# Mutating a Nanobody Against a CYTH Domain-Containing Protein

A glutamate on a β-strand, touched by three consecutive residues of the binder, marked this site on a CYTH domain-containing protein from Frigoribacterium. Around it lay more glutamates, a patch of valines and several loops. The binder was a nanobody of 125 residues.

Target sequence: MSRSEQTEIERKYDVDGTAAVPDPVGVAGGGLVVAHVESPVVVELAATYWDTDDHALVAARTTLRRREGGGDAGWHLKLPPEAGSTGRREVHRPLGAADEPVPDELLGLVSDVVGDRSLGPVLRLETTRTVRALVGGDGSSLAEIADDDVVATRLGSDVERRWREWEVELAPGVDGPSGEGLLDAVEEVVRAAGAVPSTSRSKLARGLGAEG

Starting nanobody: QLQLQESGPGLVKPSETLSLTCTVSGGSISSKSYAWGWIRQPPGKGLEWIGHINYSGITYYNPSLENRVTISVDTSKNQFSLKLSSVTAADTAVYYCARARNFRRLGGGFSPDYRGQGTLVTVSS

Here is the predicted structure of the unmutated complex.
């Protein structure tokens, strides 16, 4: 099963492990007002990422992972947009046995990037994610706050990295100056609660420790 | 006022396909704020998520059922449907259609905020 995604409009923050997401009710920006926050939903996410030893896939804005748990368990390959396209391509394949190799179709799609190098598992990510919907007066979603407790294990060396982060993402259809205004307003509140804008582009890059 | 109504046969023979439709009134199935899905409750057991479809048409299925499940949408009728193939007595349950807020960050998860009244489907020879 494959899917395409629109561009995500989000901001990421590092937080102390004891930090609590503040209540954003009443936050206003860009002509939008947070009228309420729905009860949080908790999910356990686990993924193993494949790359070359020199991280050729990440460098090409490509990720290959095997996700366990959640509603979208399976192999996920995320590719950069094709020339002349605004959409990114994701290719999914169902899970097989726990020790299965990378599916041949996915290997074929990355063969040009990988070249003569070998693909292997490079990182295990385990995240306890708590998601909150920020909702407008008409009941529509405006944004989400994801509160992540992340454990990343570099495979081959068993080095662990642990961190806590918050991600604030605009809901589908919330964009432009309105969306940016809302993000700015929410940022003010989360920064007052101790959040610091993150320098990491992704959990994968942060877990590998090679984001530069 | 949002209403979700399940419809379909209440009795299905083993090895056949269970087919249900959910009719949505008082809301739009095309809303970007919501995902639409199916849950079930076997007799004496807890709720089990079957699968759902988000506003962009992407489907998510319970891995234990995914080889047998299809969820589809008919936007012209404001309906979505469930097909579950190769049923056995273990598939006897009350089936609910449901709405959940569409979370990009939920990893394909489904947390209903509204569900229908449910329809019992019995699998029996």
């Amino acid at each position: 099963m494959s899917r395409s995604e629109q561009t995500e409009i989000e901001r990421k923050y590092d937080v102390d492990g004891t930090a609590a997401v503040p209540d954003p009710v009443g936050v206003a920006g860009g002509g939008l007002v947070v009228a309420h926050v729905e009860s949080p939903v908790v999910v356990e996410l686990a993924a193993t990422y494949w790359d070359t030893d020199d991280h050729a896939l990440v460098a090409a804005r490509t990720t290959l992972r095997r996700r366990e748990g959640g509603g979208d368990a399976g192999w996920h390959l995320k590719l950069p947009p094709e020339a002349g396209s605004t959409g990114r391509r994701e290719v999914h394949r169902p899970l097989g046995a726990a020790d299965e190799p990378v599916p041949d179709e996915l290997l074929g799609l990355v063969s040009d990037v990988v070249g003569d190098r070998s693909l292997g598992p490079v990182l295990r990510l385990e995240t306890t994610r708590t998601v909150r919907a920020l909702v407008g007066g008409d009941g529509s979603s405006l944004a989400e706050i994801a509160d992540d407790d992340v454990v990343a294990t570099r495979l081959g060396s068993d080095v662990e990295r642990r961190w806590r982060e918050w991600e604030v993402e605009l809901a589908p259809g919330v964009d432009g100056p309105s969306g940016e205004g809302l993000l700015d307003a929410v940022e003010e509140v989360v920064r007052a609660a101790g959040a610091v804008p993150s320098t990491s582009r992704s959990k994968l890059a942060r877990g590998l420790g090679a984001e530069g | 006022q949002l209403q979700l109504q399940e419809s379909g046969p209440g009795l299905v023979k083993p090895s056949e396909t269970l087919s249900l439709t959910c009719t949505v009134s008082g809301g739009s199935i095309s809303s970007k704020s919501y995902a639409w899905g199916w849950i079930r409750q076997p007799p004496g057991k807890g709720l089990e998520w079957i699968g759902h479809i988000n506003y962009s048409g992407i489907t998510y299925y319970n891995p234990s059922l995914e080889n047998r499940v299809t969820i589809s949408v008919d936007t012209s009728k404001n309906q979505f449907s469930l097909k579950l193939s190769s049923v056995t007595a273990a598939d006897t349950a009350v089936y609910y259609c449901a709405r959940a807020r569409n979370f990009r960050r939920l990893g394909g998860g489904f947390s209903p905020d509204y569900r229908g009244q449910g329809t019992l489907v019995t699998v029996s020879s």

All structures and binding outcomes here were predicted computationally, and none was measured. Numbering runs sequentially along each chain, not by an antibody scheme. Every mutation was in the nanobody, and each mutant was compared with the parent sequence, the best design up to that point.

## 1. F103H and G108R

Together, F103H and G108R probably impaired binding. In CDR3, F103 had rested against target V41, V131, R132, A133 and E144, while G108 grazed target G71 and D72. The mutant could not be placed reliably. Histidine may have been too polar for the valine patch, or arginine too bulky for the glycine's place.

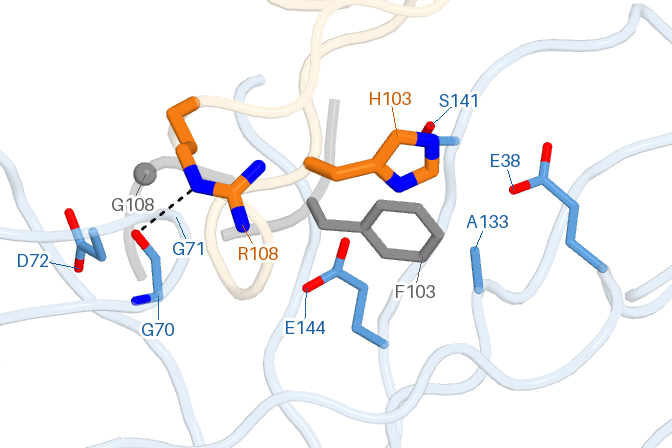
F103H and G108R, with old side chains in gray, new ones in orange and target residues, including G71, D72, A133 and E144, in blue. Only one of the repeated predictions is pictured each time, with dashes for its possible hydrogen bonds; the discussion ignores those that don't recur across predictions.

## 2. Y34D and T59S

The next pair, Y34D and T59S, hurt predicted binding. Y34 in CDR1 had only brushed target G139, and T59 in CDR2 had no lasting contact. These sparse contacts did not explain the loss, and the mutant's position was uncertain.

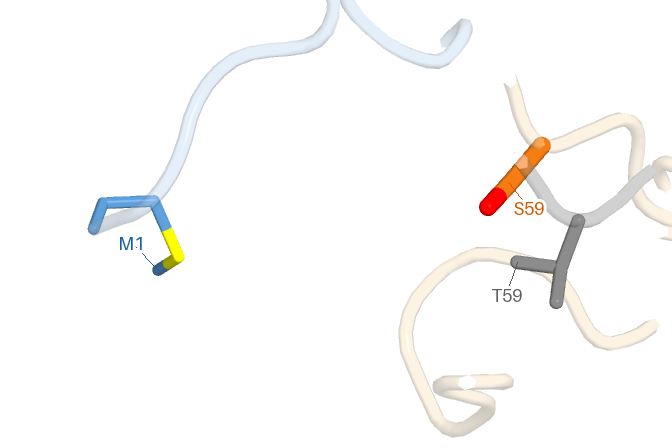
T59S with target M1.

## 3. T59V and R101Q

The mutant carrying T59V and R101Q was predicted to have lower affinity. R101 in CDR3 had formed a salt bridge with target E38, leaned on target V135 and hydrogen-bonded to the target's S141 and G139 backbone. No dependable complex emerged, but the shorter, neutral glutamine could not have kept the salt bridge.

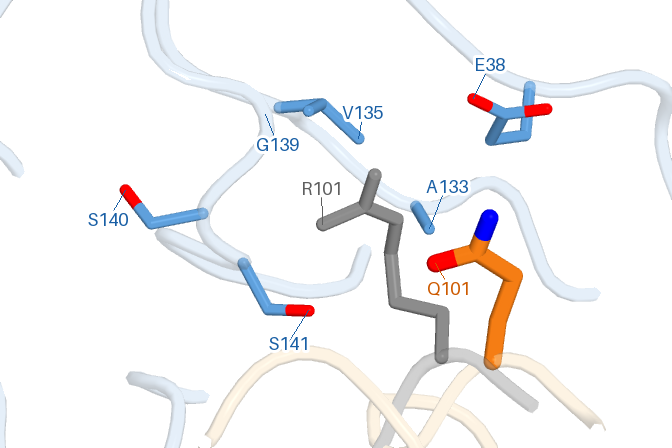
R101Q with target E38, V135, G139 and S141.

## 4. Y61F and R101P

With Y61F and R101P, the modelled association seemed to deteriorate, leaving no clear binding mode. Y61 in CDR2 had scarcely reached target G71. Proline removed the arginine's charge and hydrogen-bond donors and restricted the backbone, a plausible cause that this pairing did not isolate.

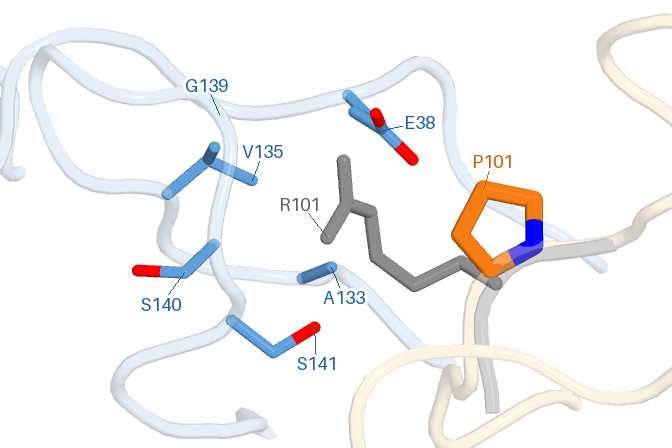
R101P, overlaid on the parent's pose, with target E38, V135, G139 and S141.

## 5. G108N and D113K

G108N and D113K weakened predicted binding. Within CDR3, G108 had lain at the fringe of target G71 and D72, and D113 had no regular partner on the target. The mutant's own contacts were unresolved, and the old ones offered no explanation.

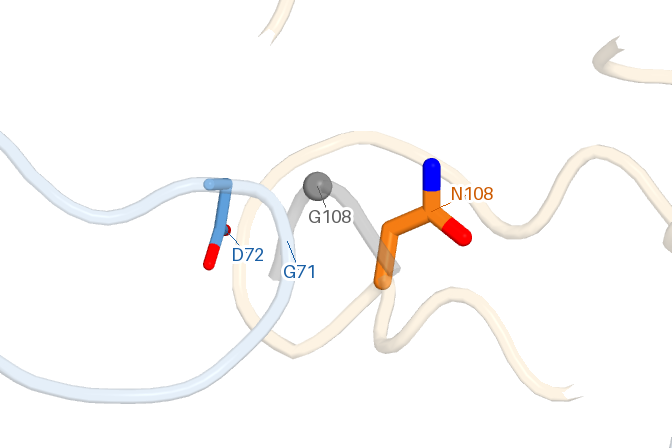
G108N with target G71 and D72.

## 6. R101L and G107P

In the presence of R101L and G107P, computed binding appeared diminished, and the geometry was uncertain. Leucine might have suited target V135, but it could not replace the arginine's polar bonds. Proline also replaced a CDR3 glycine whose backbone had hydrogen-bonded to that of target G71, so either mutation could have contributed.

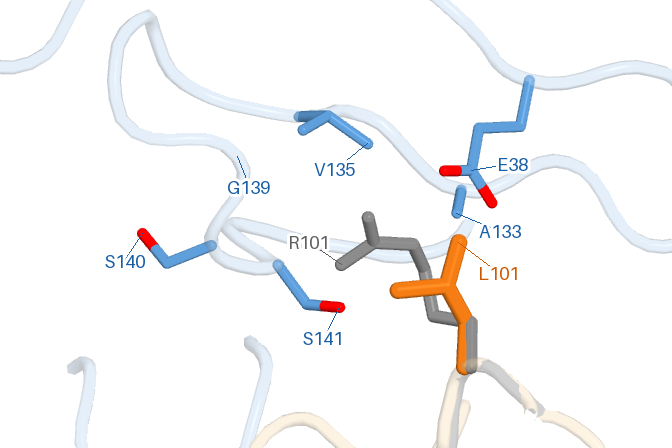
R101L, overlaid on the parent's pose, with target E38, A133 and V135.

## 7. Y60Q and R105H

Y60Q with R105H probably impaired binding in the model. Y60 in CDR2 had hydrogen-bonded to target R3 and lain against target D72. R105 in CDR3 had made salt bridges with target E8, E10, E167 and E169. Two well-connected side chains changed at once, and without a trustworthy structure neither could be singled out.

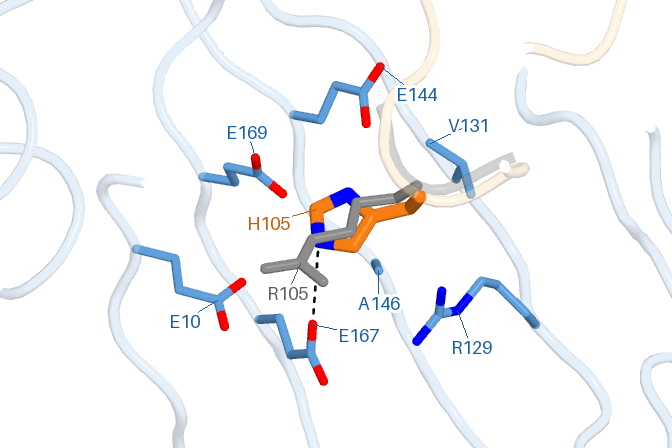
R105H with target E10, R129, E144, E167 and E169.

## 8. F103L and R104L

The next pair, F103L and R104L, hurt predicted binding and gave no settled complex. Leucine kept position 103 hydrophobic but offered the target's valines less surface than a ring. At position 104, it removed the charge behind a salt bridge to target E169. Either loss may have mattered.

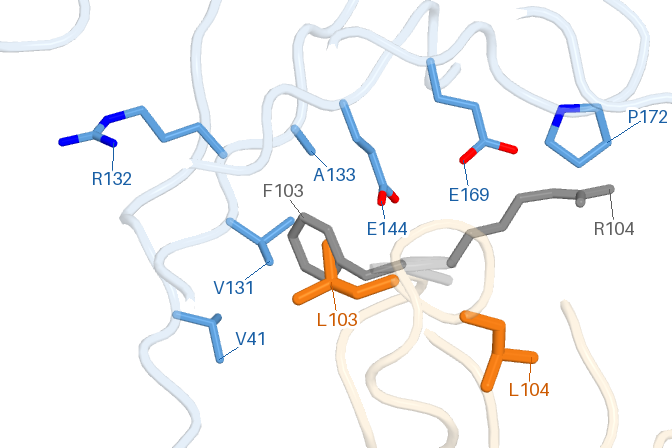
F103L and R104L with target V41, V131, E144 and E169.

## 9. Y60L and G108H

The mutant carrying Y60L and G108H was computed to have lower affinity. Leucine lacked the tyrosine's means of hydrogen-bonding to target R3, and histidine may have crowded target G71 and D72. Both reasons remained inferences, since the mutant's placement was doubtful.

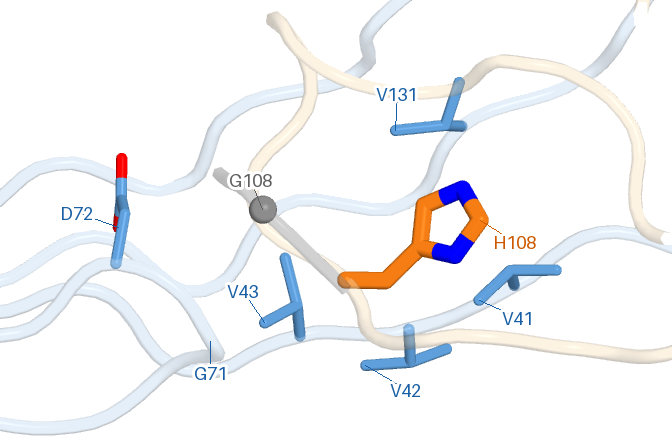
G108H, overlaid on the parent's pose, with target V41, V43, G71 and D72.

## 10. Y60L and R101H

With Y60L and R101H, the predicted association seemed to deteriorate, and no reliable arrangement emerged. Histidine, short and mostly neutral, was unlikely to preserve the salt bridge to target E38. Every replacement of R101 had now accompanied a loss, although always beside a second mutation.

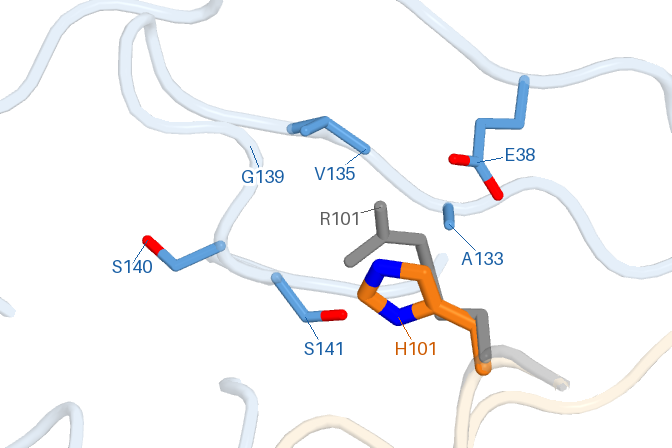
R101H, overlaid on the parent's pose, with target E38, V135, G139 and S141.

## 11. K32W and Y61H

K32W and Y61H weakened modelled binding. K32 in CDR1 had made only glancing contact with target P172, as had Y61 with target G71. The new contacts were undefined and the cause unclear. The starting nanobody was still the parent sequence.

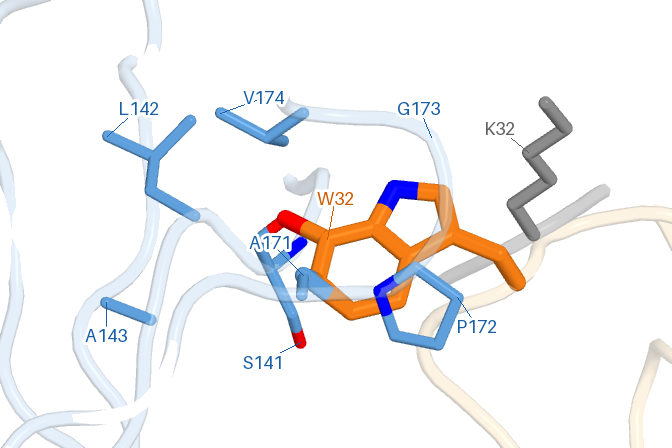
K32W with target S141, P172 and G173.

## 12. R105H and D113Y

In the presence of R105H and D113Y, predicted binding appeared greatly enhanced, and this mutant became the parent sequence. H105 gave up the arginine's salt bridges but kept its backbone hydrogen bonds to target R129 and E144. It added side-chain hydrogen bonds to target E144 and E167 and nestled against target E169. Arginine had held a positive charge close to target R129, so a compact, largely neutral ring may have eased that repulsion.

Y113 made no persistent contact, yet an indirect role could not be excluded, especially as R105H had fared worse alongside Y60Q. Elsewhere, binder S33 gained contact with target S140, while binder W49 and R101 lost packing against target G71 and E38, respectively.

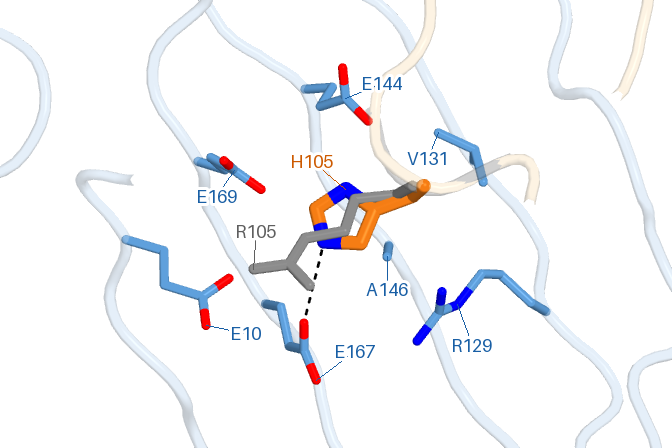
R105H with target R129, V131, E144, E167 and E169.

## 13. H105R and G107P

H105R with G107P probably impaired binding severely in the model, and the parent sequence was retained. The complex was poorly defined. Restoring arginine may have revived the repulsion with target R129, while proline may have disturbed G107's backbone hydrogen bonds to target G71 and D72.

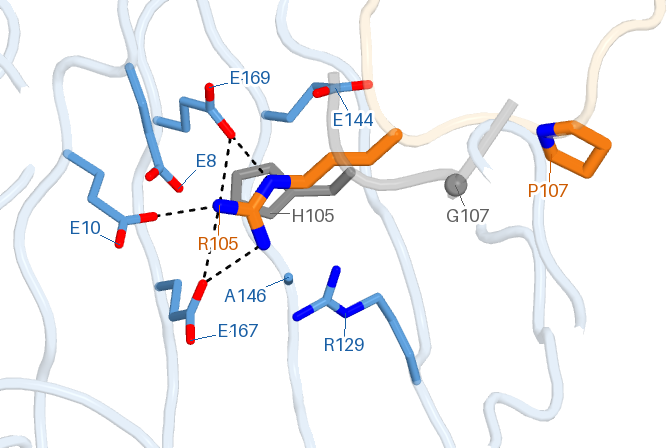
H105R and G107P with target E8, E10, R129, E144 and E167.

## 14. G108L and S111D

The next pair, G108L and S111D, hurt predicted binding badly and was not kept. No convincing structure resulted. S111 in CDR3 had sat against target V41, a poor neighbour for a charged aspartate, and leucine may have been too large beside target G71 and D72.

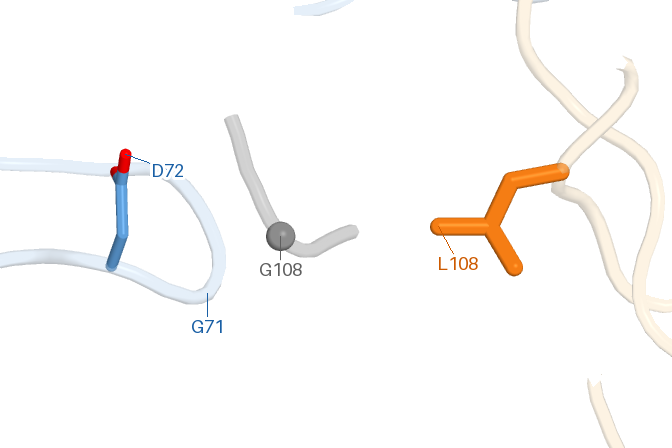
G108L, overlaid on the parent's pose, with target G71 and D72.

## 15. G107P and G109I

The mutant carrying G107P and G109I was predicted to have higher affinity and became the parent sequence. P107 exchanged the glycine's backbone hydrogen bonds for packing against target D72. Whereas G109 had skimmed target G71, I109 reached target V43 and G70, plausibly extending the hydrophobic contact. Binder L106 also gained contact with target R129, and binder F103 lost contact with target R132.

Neither mutation was tested alone. Still, proline was tolerated here, which hinted that the losses in mutants 6 and 13 owed more to R101L and H105R, unless I109 compensated for it.

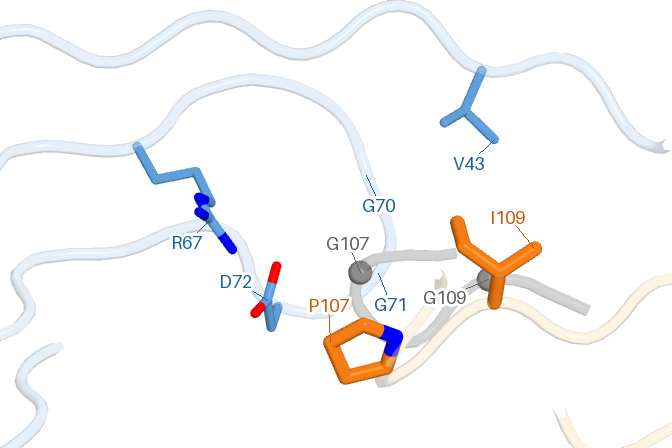
G107P and G109I with target V43, G70, G71 and D72.

## What the target wanted

The best design combined R105H, G107P, G109I and D113Y. It was predicted to bind far better than the starting nanobody, with a confidently modelled interface.

Final nanobody: QLQLQESGPGLVKPSETLSLTCTVSGGSISSKSYAWGWIRQPPGKGLEWIGHINYSGITYYNPSLENRVTISVDTSKNQFSLKLSSVTAADTAVYYCARARNFRHLPGIFSPYYRGQGTLVTVSS

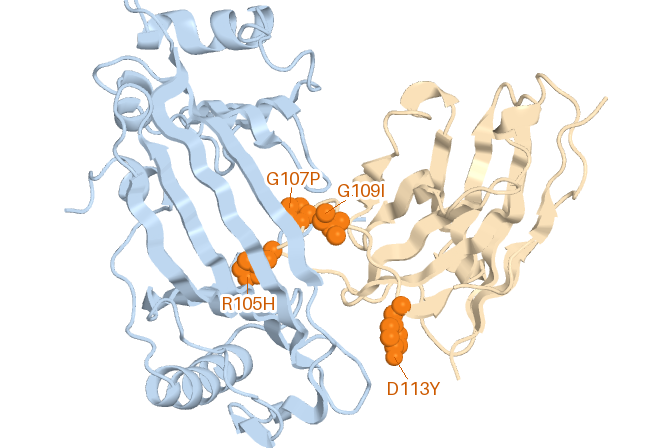
The final complex, with the target in pale blue, the binder in pale orange and side chains that differ from the start as orange spheres.

CDR3 carried most of the interface. At its polar contacts, the predictions favored arginine at 101 for target E38, G139 and S141, arginine at 104 for target E169, and histidine at 105, where target R129 adjoined the glutamates. Against the target's valines they favored an aromatic ring at 103, aliphatic side chains at 106 and 109, and a small neutral residue at 111, although L106 was never varied. Proline at 107 suited target D72 when accompanied by I109. Binder K32, S33, Y34 and Y55 supported these contacts along the target's loops.

The predictions disfavored mutants that replaced R101, F103, R104 or Y60, added a side chain at G108, or put an acidic residue at 111. Because all mutations came in pairs, these preferences are best supported in the combinations described.